# Minibinder design against an Enterococcus bS18 acetyltransferase

The target is [ribosomal protein bS18]-alanine N-acetyltransferase from Enterococcus.

Target sequence: MIKDKNNFTTDILSEILFQIADVSYPNGSPWSKVQWETDLELPHSFYFIDEQADKVVGFLACHLVVDEIEIMQVAVHPAQQKQGIAQQLLEQLASFAREKAAASIFLEVRESNQAAKKAYQKSGFEAIGVRKKYYHAPVEDAIIMLKKVR

Starting binder sequence: MDREEFLEKLRKAASDISDQEAFHIVRQIVRNTGESDPEKLVELFGEAYEKYRETGGEEFLLR

Backbone model:
Amino acid sequence: MIKDKNNFTTDILSEILFQIADVSYPNGSPWSKVQWETDLELPHSFYFIDEQADKVVGFLACHLVVDEIEIMQVAVHPAQQKQGIAQQLLEQLASFAREKAAASIFLEVRESNQAAKKAYQKSGFEAIGVRKKYYHAPVEDAIIMLKKVR
Amino acid sequence: MDREEFLEKLRKAASDISDQEAFHIVRQIVRNTGESDPEKLVELFGEAYEKYRETGGEEFLLR
């Protein structure tokens, strides 16, 4: 079931999101628990949280500013991967974008992350540019991807 | 403020960059300040654009 951030207290949710991100990314969570707390409290942040049998199994965090959505994080617990959860989260985001009359959805992804790029392409995103040396540890270019909603 | 009005104001402040690059600067403002009100973002854009140019297009901080 997809829930939003208002179904949780910030303290509890920030810990849950940190733990899922920490086990899902090769280098652990990209944000500290405090950074998750800060983002959860922003008026322009929106969260799609997949909870199954009272456990959070995945989430998508985004920002909506003016009429453009930026995906900040997408993570699915390793034990629940290959079950289409990320695709379902992206479909929920697309429905939200239409409801909000957003023009587009934007993201950045490491050039080397072929699995993520393919997943986004399957969801209707297209590569539109490159930001050189955007990521650090290690240094790597970012591929900029966009999905037009309107 | 709708998208086209917003973009037109950004174009007036920074006529030498694309709309995509202007939105990149706007995203940096949002990340650095937590501001999301379109009118306030337009107000901050001029200084952010100048800092963006000083850094050669890398991340920047507003003061």

All structures and outcomes described here are a model's predictions, plausible but untested by experiment.

## Trial 1: Ser36 to Lys

The starting design is the first baseline. Its Ser36, in the loop between helices 2 and 3, rests against the target's His44 and is mutated to Lys.

The variant ranks far worse. The model cannot place it reliably on the target, so its contacts are unknown. A long, charged side chain may be hard to accommodate where a small one sat.

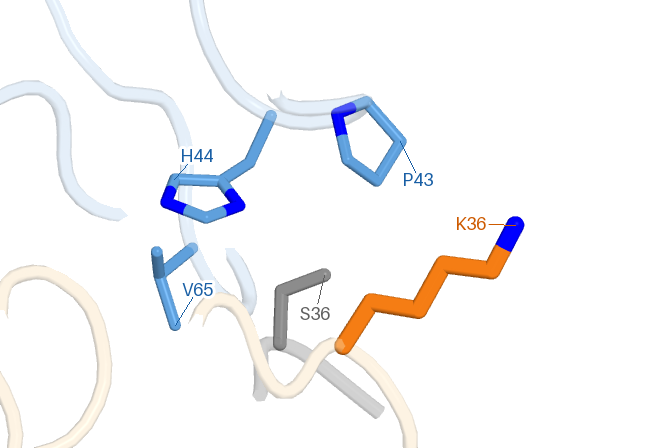
Ser36 to Lys, laid onto the earlier pose near target Pro43, His44 and Val65, with the old side chain gray, the new one orange and target residues blue. Each close-up shows one of several predicted models, with close polar atoms joined by dashes; some don't hold up in repeat predictions, and the text doesn't count them.

## Trial 2: Ser36 to Thr, Gly46 to Leu

Binder Ser36, beside the target's His44, becomes Thr. Gly46, in helix 3 with no lasting target contact, becomes Leu.

Together they underperform by a wide margin in silico, and no dependable pose emerges. The branched Thr could crowd the loop, or Leu could disturb the binder's own packing; this trial cannot separate the two.

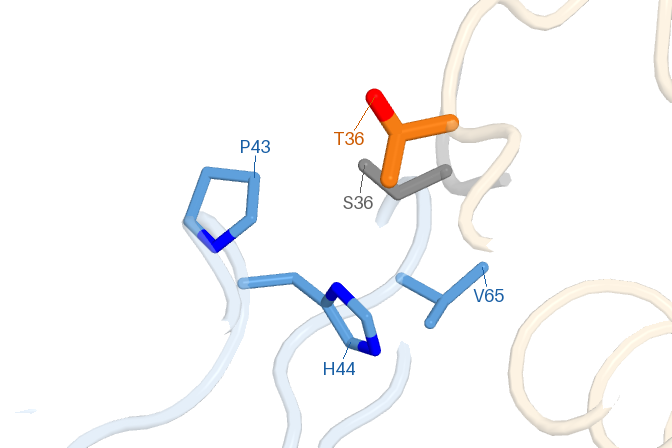
Ser36 to Thr, with target Pro43, His44 and Val65.

## Trial 3: Phe6 to Val

Phe6, in the binder's helix 1, makes a hydrophobic contact with the target's Val66. It is mutated to Val.

This is expected to reduce affinity, and the binder's placement becomes uncertain. Val is also nonpolar, but may be too short to fill the space the ring occupies.

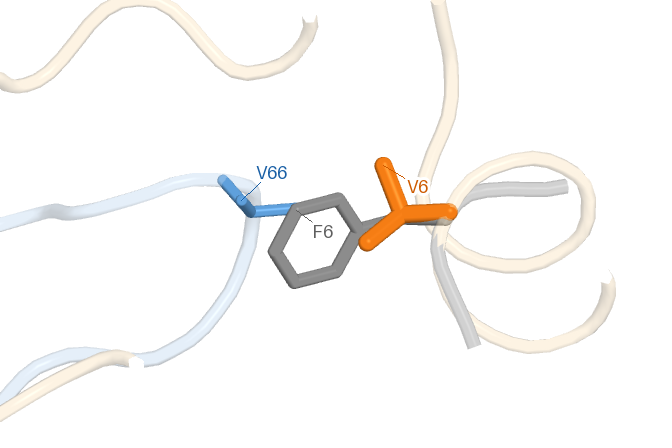
Phe6 to Val, with target Val66.

## Trial 4: His24 to Trp

His24, in binder helix 2, lies against the target's Arg131 and hydrogen bonds to it. The mutation is to Trp.

The ranking is essentially unchanged, so His24 stays. Trp still leans on Arg131 but loses the hydrogen bond, while binder Arg3 gains a salt bridge to target Glu68. Either the bond matters little or the changes offset each other.

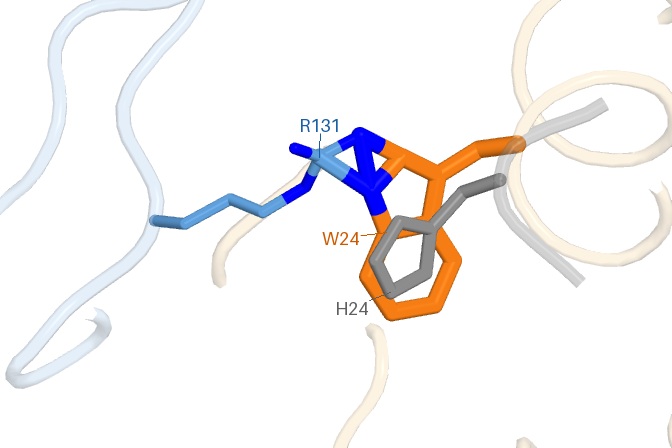
His24 to Trp, with target Arg131.

## Trial 5: Arg27 to Tyr, Ser36 to His

Arg27, in binder helix 2, forms a salt bridge with the target's Glu68, contacts Glu70 and Phe106, and sits near the like charge of Arg131. It becomes Tyr, while binder Ser36, next to target His44, becomes His.

The pair ranks far below the baseline, with no trustworthy pose. Losing the salt bridge and enlarging position 36 are both plausible causes.

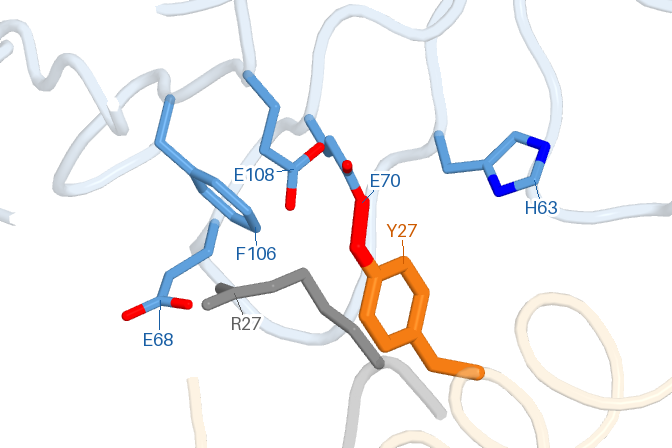
Arg27 to Tyr, with target His63, Glu68, Glu70, Phe106 and Glu108.

## Trial 6: Phe6 to Met

The binder's Phe6, which covers target Val66, is mutated to Met.

In silico the variant underperforms, and the model does not settle on a binding mode. Met has more reach than Val, but its flexible chain may be a poor substitute for a flat, rigid ring.

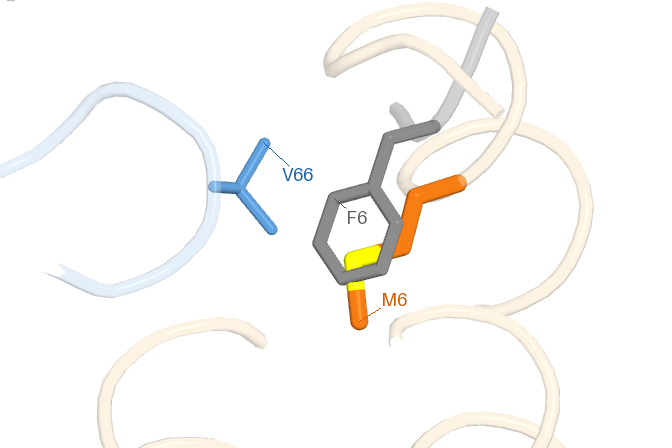
Phe6 to Met, with target Val66.

## Trial 7: Phe6 to Leu

Here binder Phe6, the partner of target Val66, becomes Leu.

The design ranks worse, again without a reliable placement. With Val, Met and Leu each falling short alone, hydrophobicity seems insufficient. The size and shape of Phe probably matter, either against Val66 or within the binder's fold.

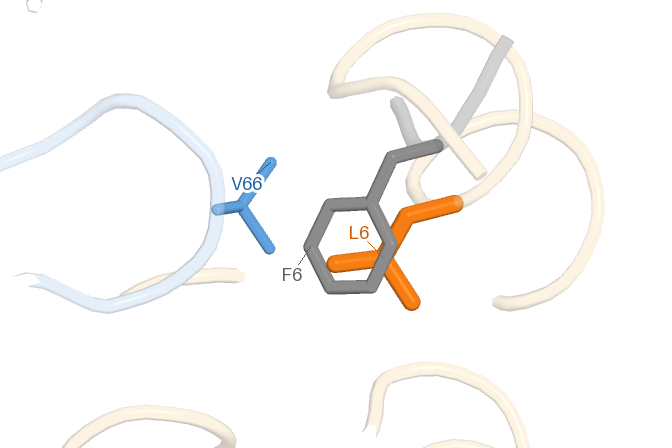
Phe6 to Leu, with target Val66.

## Trial 8: Arg3 to Lys, Phe6 to Leu, Glu59 to Gln

Arg3, in binder helix 1, lies along the target's Asp67 and forms a salt bridge with it; it becomes Lys. Binder Phe6, against target Val66, becomes Leu. Glu59, in the binder's C-terminal loop with no persistent target contact, becomes Gln.

The combination is expected to reduce affinity, and its pose is unresolved. Leu6 alone already underperforms, so little can be learned about Lys3 or Gln59 except that they do not rescue it.

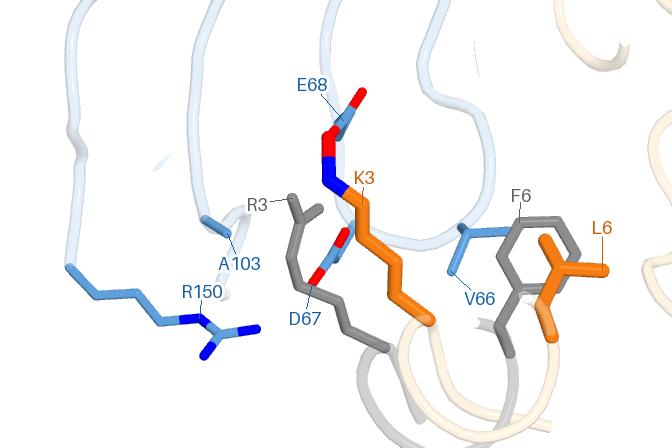
Arg3 to Lys and Phe6 to Leu, with target Val66, Asp67, Glu68, Ala103 and Arg150.

## Trial 9: Gln20 to Asn

Gln20, in binder helix 2, only grazes the target's Ile128. It is shortened to Asn.

The variant performs on a par with the baseline in silico and is not kept. Asn brushes target Arg131 instead. Trading one marginal contact for another suggests that this position contributes little.

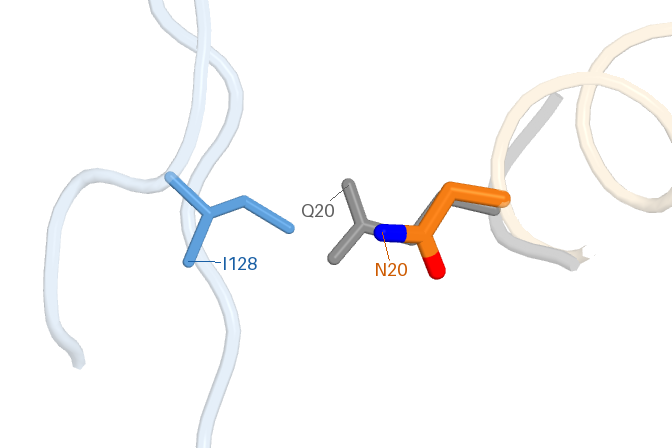
Gln20 to Asn, with target Ile128.

## Trial 10: Gly34 to His, Ser36 to Ala

Both mutations fall in the loop after binder helix 2. Gly34, in faint contact with the target's Leu42 and His44, becomes His. Ser36, against His44, becomes Ala.

This design ranks better and becomes the baseline. His34 now lies against target Thr38 and Leu42, while Ala36 keeps the His44 contact. The ring probably fills space that Gly left empty, and Ala stays small enough for its site. Neither is tested alone, so the gain belongs to the pair.

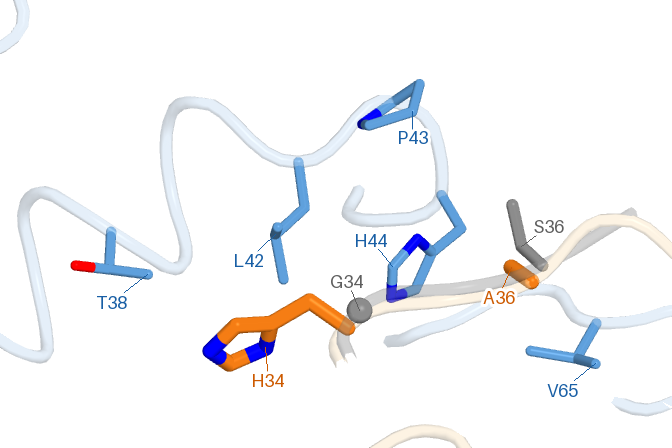
Ser36 to Ala and Gly34 to His, with target Thr38, Leu42, Pro43, His44 and Val65.

## Trial 11: Arg27 to Tyr, Leu62 to Phe

Binder Arg27, which pairs with the charge of target Glu68 and touches Phe106, becomes Tyr. Leu62, near the binder's C-terminus and just within reach of target Tyr134, becomes Phe.

A large drop in predicted affinity follows. Tyr27 hydrogen bonds to Glu68 and lies against it and Phe106, Phe62 finds no stable partner, and binder Arg3 picks up a salt bridge to Glu68. Tyr may add too little packing to repay its lost charge, though Phe62 could also be responsible.

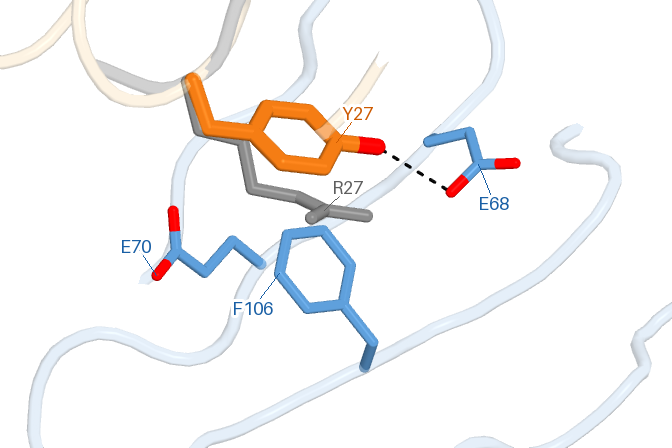
Arg27 to Tyr, with target Glu68, Glu70 and Phe106.

## Trial 12: Phe6 to Val, Ala36 to Gln

Binder Phe6, on target Val66, becomes Val, and binder Ala36, on target His44, becomes Gln.

The result ranks far worse and cannot be positioned with any certainty. Val6 alone caused a smaller decline on the earlier baseline, which suggests that the longer side chain at 36 adds a penalty of its own.

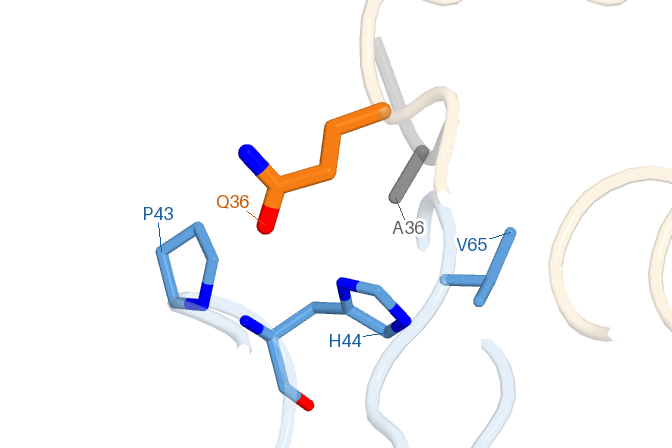
Ala36 to Gln, with target Pro43, His44 and Val65.

## Trial 13: Glu59 to Pro

Glu59, in the binder's C-terminal loop, has no consistent contact with the target. It is mutated to Pro.

The mutation is expected to enhance affinity and is carried into the baseline. Pro59 sits against the target's Tyr134. Proline rings often pair well with aromatic side chains, and the restricted backbone may also steady the loop.

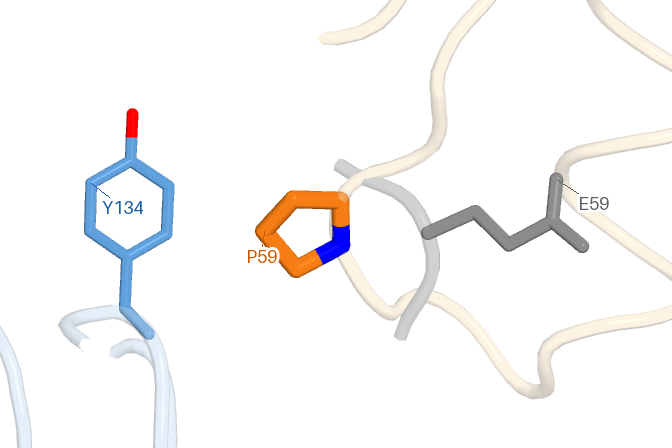
Glu59 to Pro, with the old binder laid onto the new pose beside target Tyr134.

## Trial 14: Arg3 to Ser

The binder's Arg3, which flanks target Asp67 and forms a salt bridge with it, is mutated to Ser.

The variant underperforms in silico. Ser hydrogen bonds to Asp67, but the salt bridge and packing are gone. This acidic part of the target appears to prefer a long, positively charged partner.

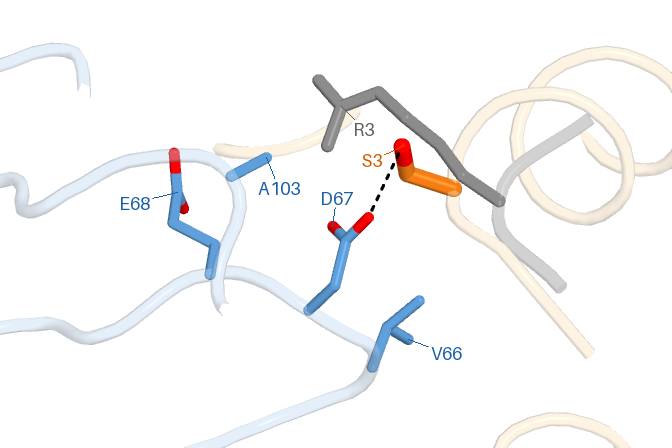
Arg3 to Ser, with target Val66, Asp67, Glu68 and Ala103.

## Trial 15: Glu21 to Val, Arg31 to Ala, Ala36 to Val

In binder helix 2, Glu21 forms a salt bridge with target Arg131, and Arg31 forms salt bridges with target Glu70 and Glu108 and a hydrogen bond to Tyr134. They become Val and Ala, respectively. Binder Ala36, beside target His44, becomes Val.

The design ranks much worse. Neither Val21 nor Ala31 holds onto the target, while Val36 keeps the His44 contact. Binder Arg27 gains a salt bridge to Glu70, and binder His34 loses touch with target Thr38. Removing polar interactions without replacing them probably explains the drop, although the branched Val36 may contribute.

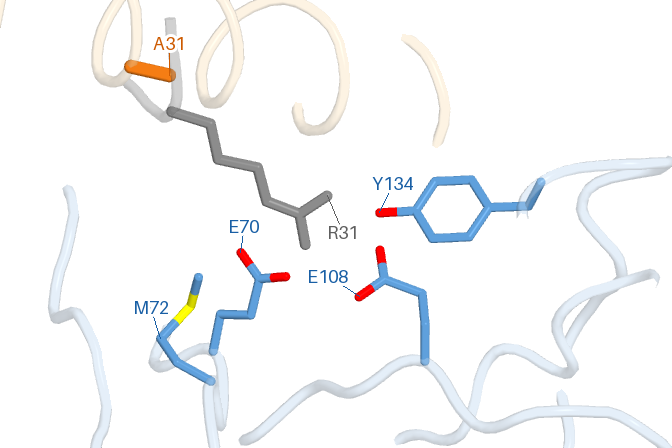
Arg31 to Ala, with target Glu70, Met72, Glu108 and Tyr134.

## Trial 16: Arg27 to Trp, Arg31 to Tyr, Leu61 to Asp

Binder Arg27, salt-bridged to target Glu68 and touching Glu70 and Phe106, becomes Trp. Binder Arg31, which engages target Glu70, Glu108 and Tyr134, becomes Tyr. Leu61, in the binder's C-terminal loop without a regular target contact, becomes Asp.

This variant outperforms the baseline in silico and replaces it. Trp27 spreads across the target's His63, Val65, Glu68, Glu70 and Phe106 and hydrogen bonds to Glu68. Tyr31 rests on Glu70 and hydrogen bonds to it, while Asp61 stays unengaged. The pose shifts, and binder His24 and His34 no longer lie against target Arg131 and Thr38, respectively.

Broad aromatic packing on the target's strands, backed by hydrogen bonds, seems to outweigh the lost salt bridges. Trp covers more of this surface than Tyr27 did in trial 11, and Tyr31 keeps a hold on Glu70 that Ala lost. Still, no single mutation can be credited.

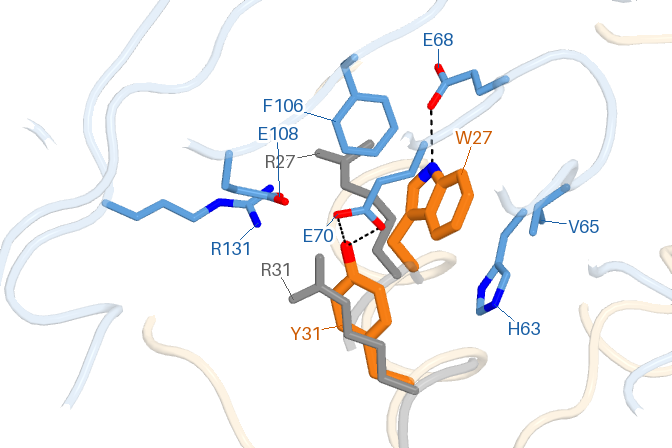
Arg27 to Trp and Arg31 to Tyr, with target His63, Val65, Glu68, Glu70, Phe106, Glu108 and Arg131.

## Trial 17: Arg3 to Leu, Phe6 to Tyr, Phe23 to Met

Binder Arg3, now salt-bridged to both Asp67 and Glu68 of the target, becomes Leu. Binder Phe6, on target Val66, becomes Tyr. Phe23, in binder helix 2 against target Val66 and Glu68, becomes Met.

These mutations are expected to reduce affinity sharply. Leu3 still touches Asp67 but cannot pair with either charge, while Tyr6 and Met23 keep their predecessors' partners. The missing salt bridges are the most visible explanation, though a poorer fit around Val66 is also possible.

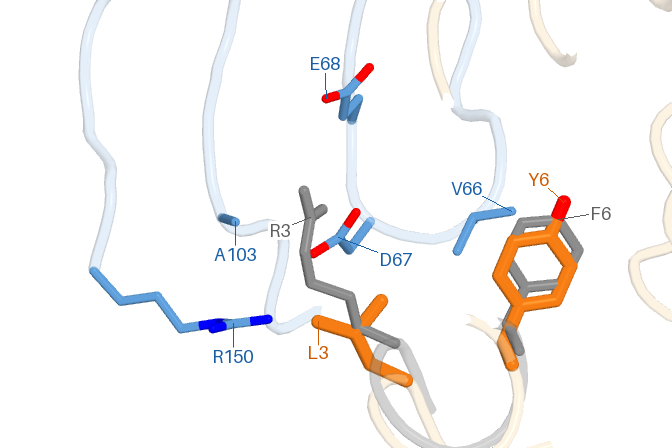
Arg3 to Leu and Phe6 to Tyr, with target Val66, Asp67, Glu68, Ala103 and Arg150.

## Trial 18: Arg3 to His, Phe6 to Ile

Binder Arg3, paired with target Asp67 and Glu68, becomes His, and binder Phe6, against target Val66, becomes Ile.

The variant falls far behind the baseline in silico. His3 touches Val66 and Asp67 and hydrogen bonds to the Val66 backbone, and Ile6 still reaches Val66. A shorter, mostly neutral His probably cannot replace the salt bridges, and Ile may share the shortcomings of the other aliphatic residues at position 6.

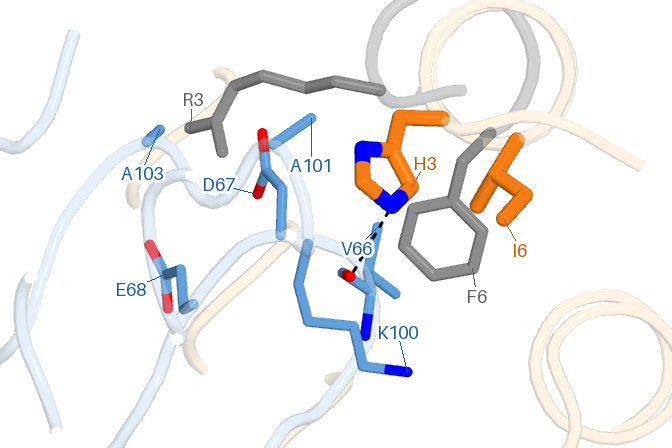
Arg3 to His and Phe6 to Ile, with target Val66, Asp67, Glu68, Lys100, Ala101 and Ala103.

## The final design

The best design is that of trial 16, which ranks far better than the start and has a confidently predicted interface. It carries Gly34 to His, Ser36 to Ala, Glu59 to Pro, Arg27 to Trp, Arg31 to Tyr and Leu61 to Asp.

Final sequence: MDREEFLEKLRKAASDISDQEAFHIVWQIVYNTHEADPEKLVELFGEAYEKYRETGGEPFDLR

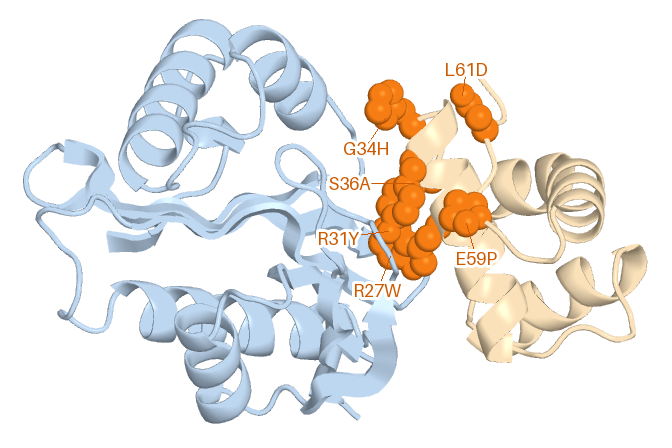
The final complex, with the target pale blue, the binder pale orange and side chains that differ from the start as orange spheres.

## What this target wants from a binder

The predictions favor a helix that covers the target's strands with large aromatic side chains. Binder Trp27 spans the surface from target His63 to Phe106 and hydrogen bonds to Glu68, while Tyr31 does the same with Glu70 alone. Binder Val30, never varied, adds nonpolar contact with target His44 and Val65.

At the neighboring target loop, the model prefers Arg at binder position 3 to pair with Asp67 and Glu68, and Phe at position 6 against Val66, which binder Phe23 also covers. Beside target Leu42 and His44, it favors binder His34 together with a small residue at 36. Binder Pro59 helps when introduced, although its contact with target Tyr134 is not among those of the final interface. Positions 20 and 24 are indifferent to the substitutions tried.

The predictions argue against aliphatic residues at binder position 6, uncharged ones at 3, and anything larger than Ser or Ala at 36, though most of the evidence at 36 comes from combined mutations. They also disfavor giving up salt bridges unless substantial packing and hydrogen bonding take their place.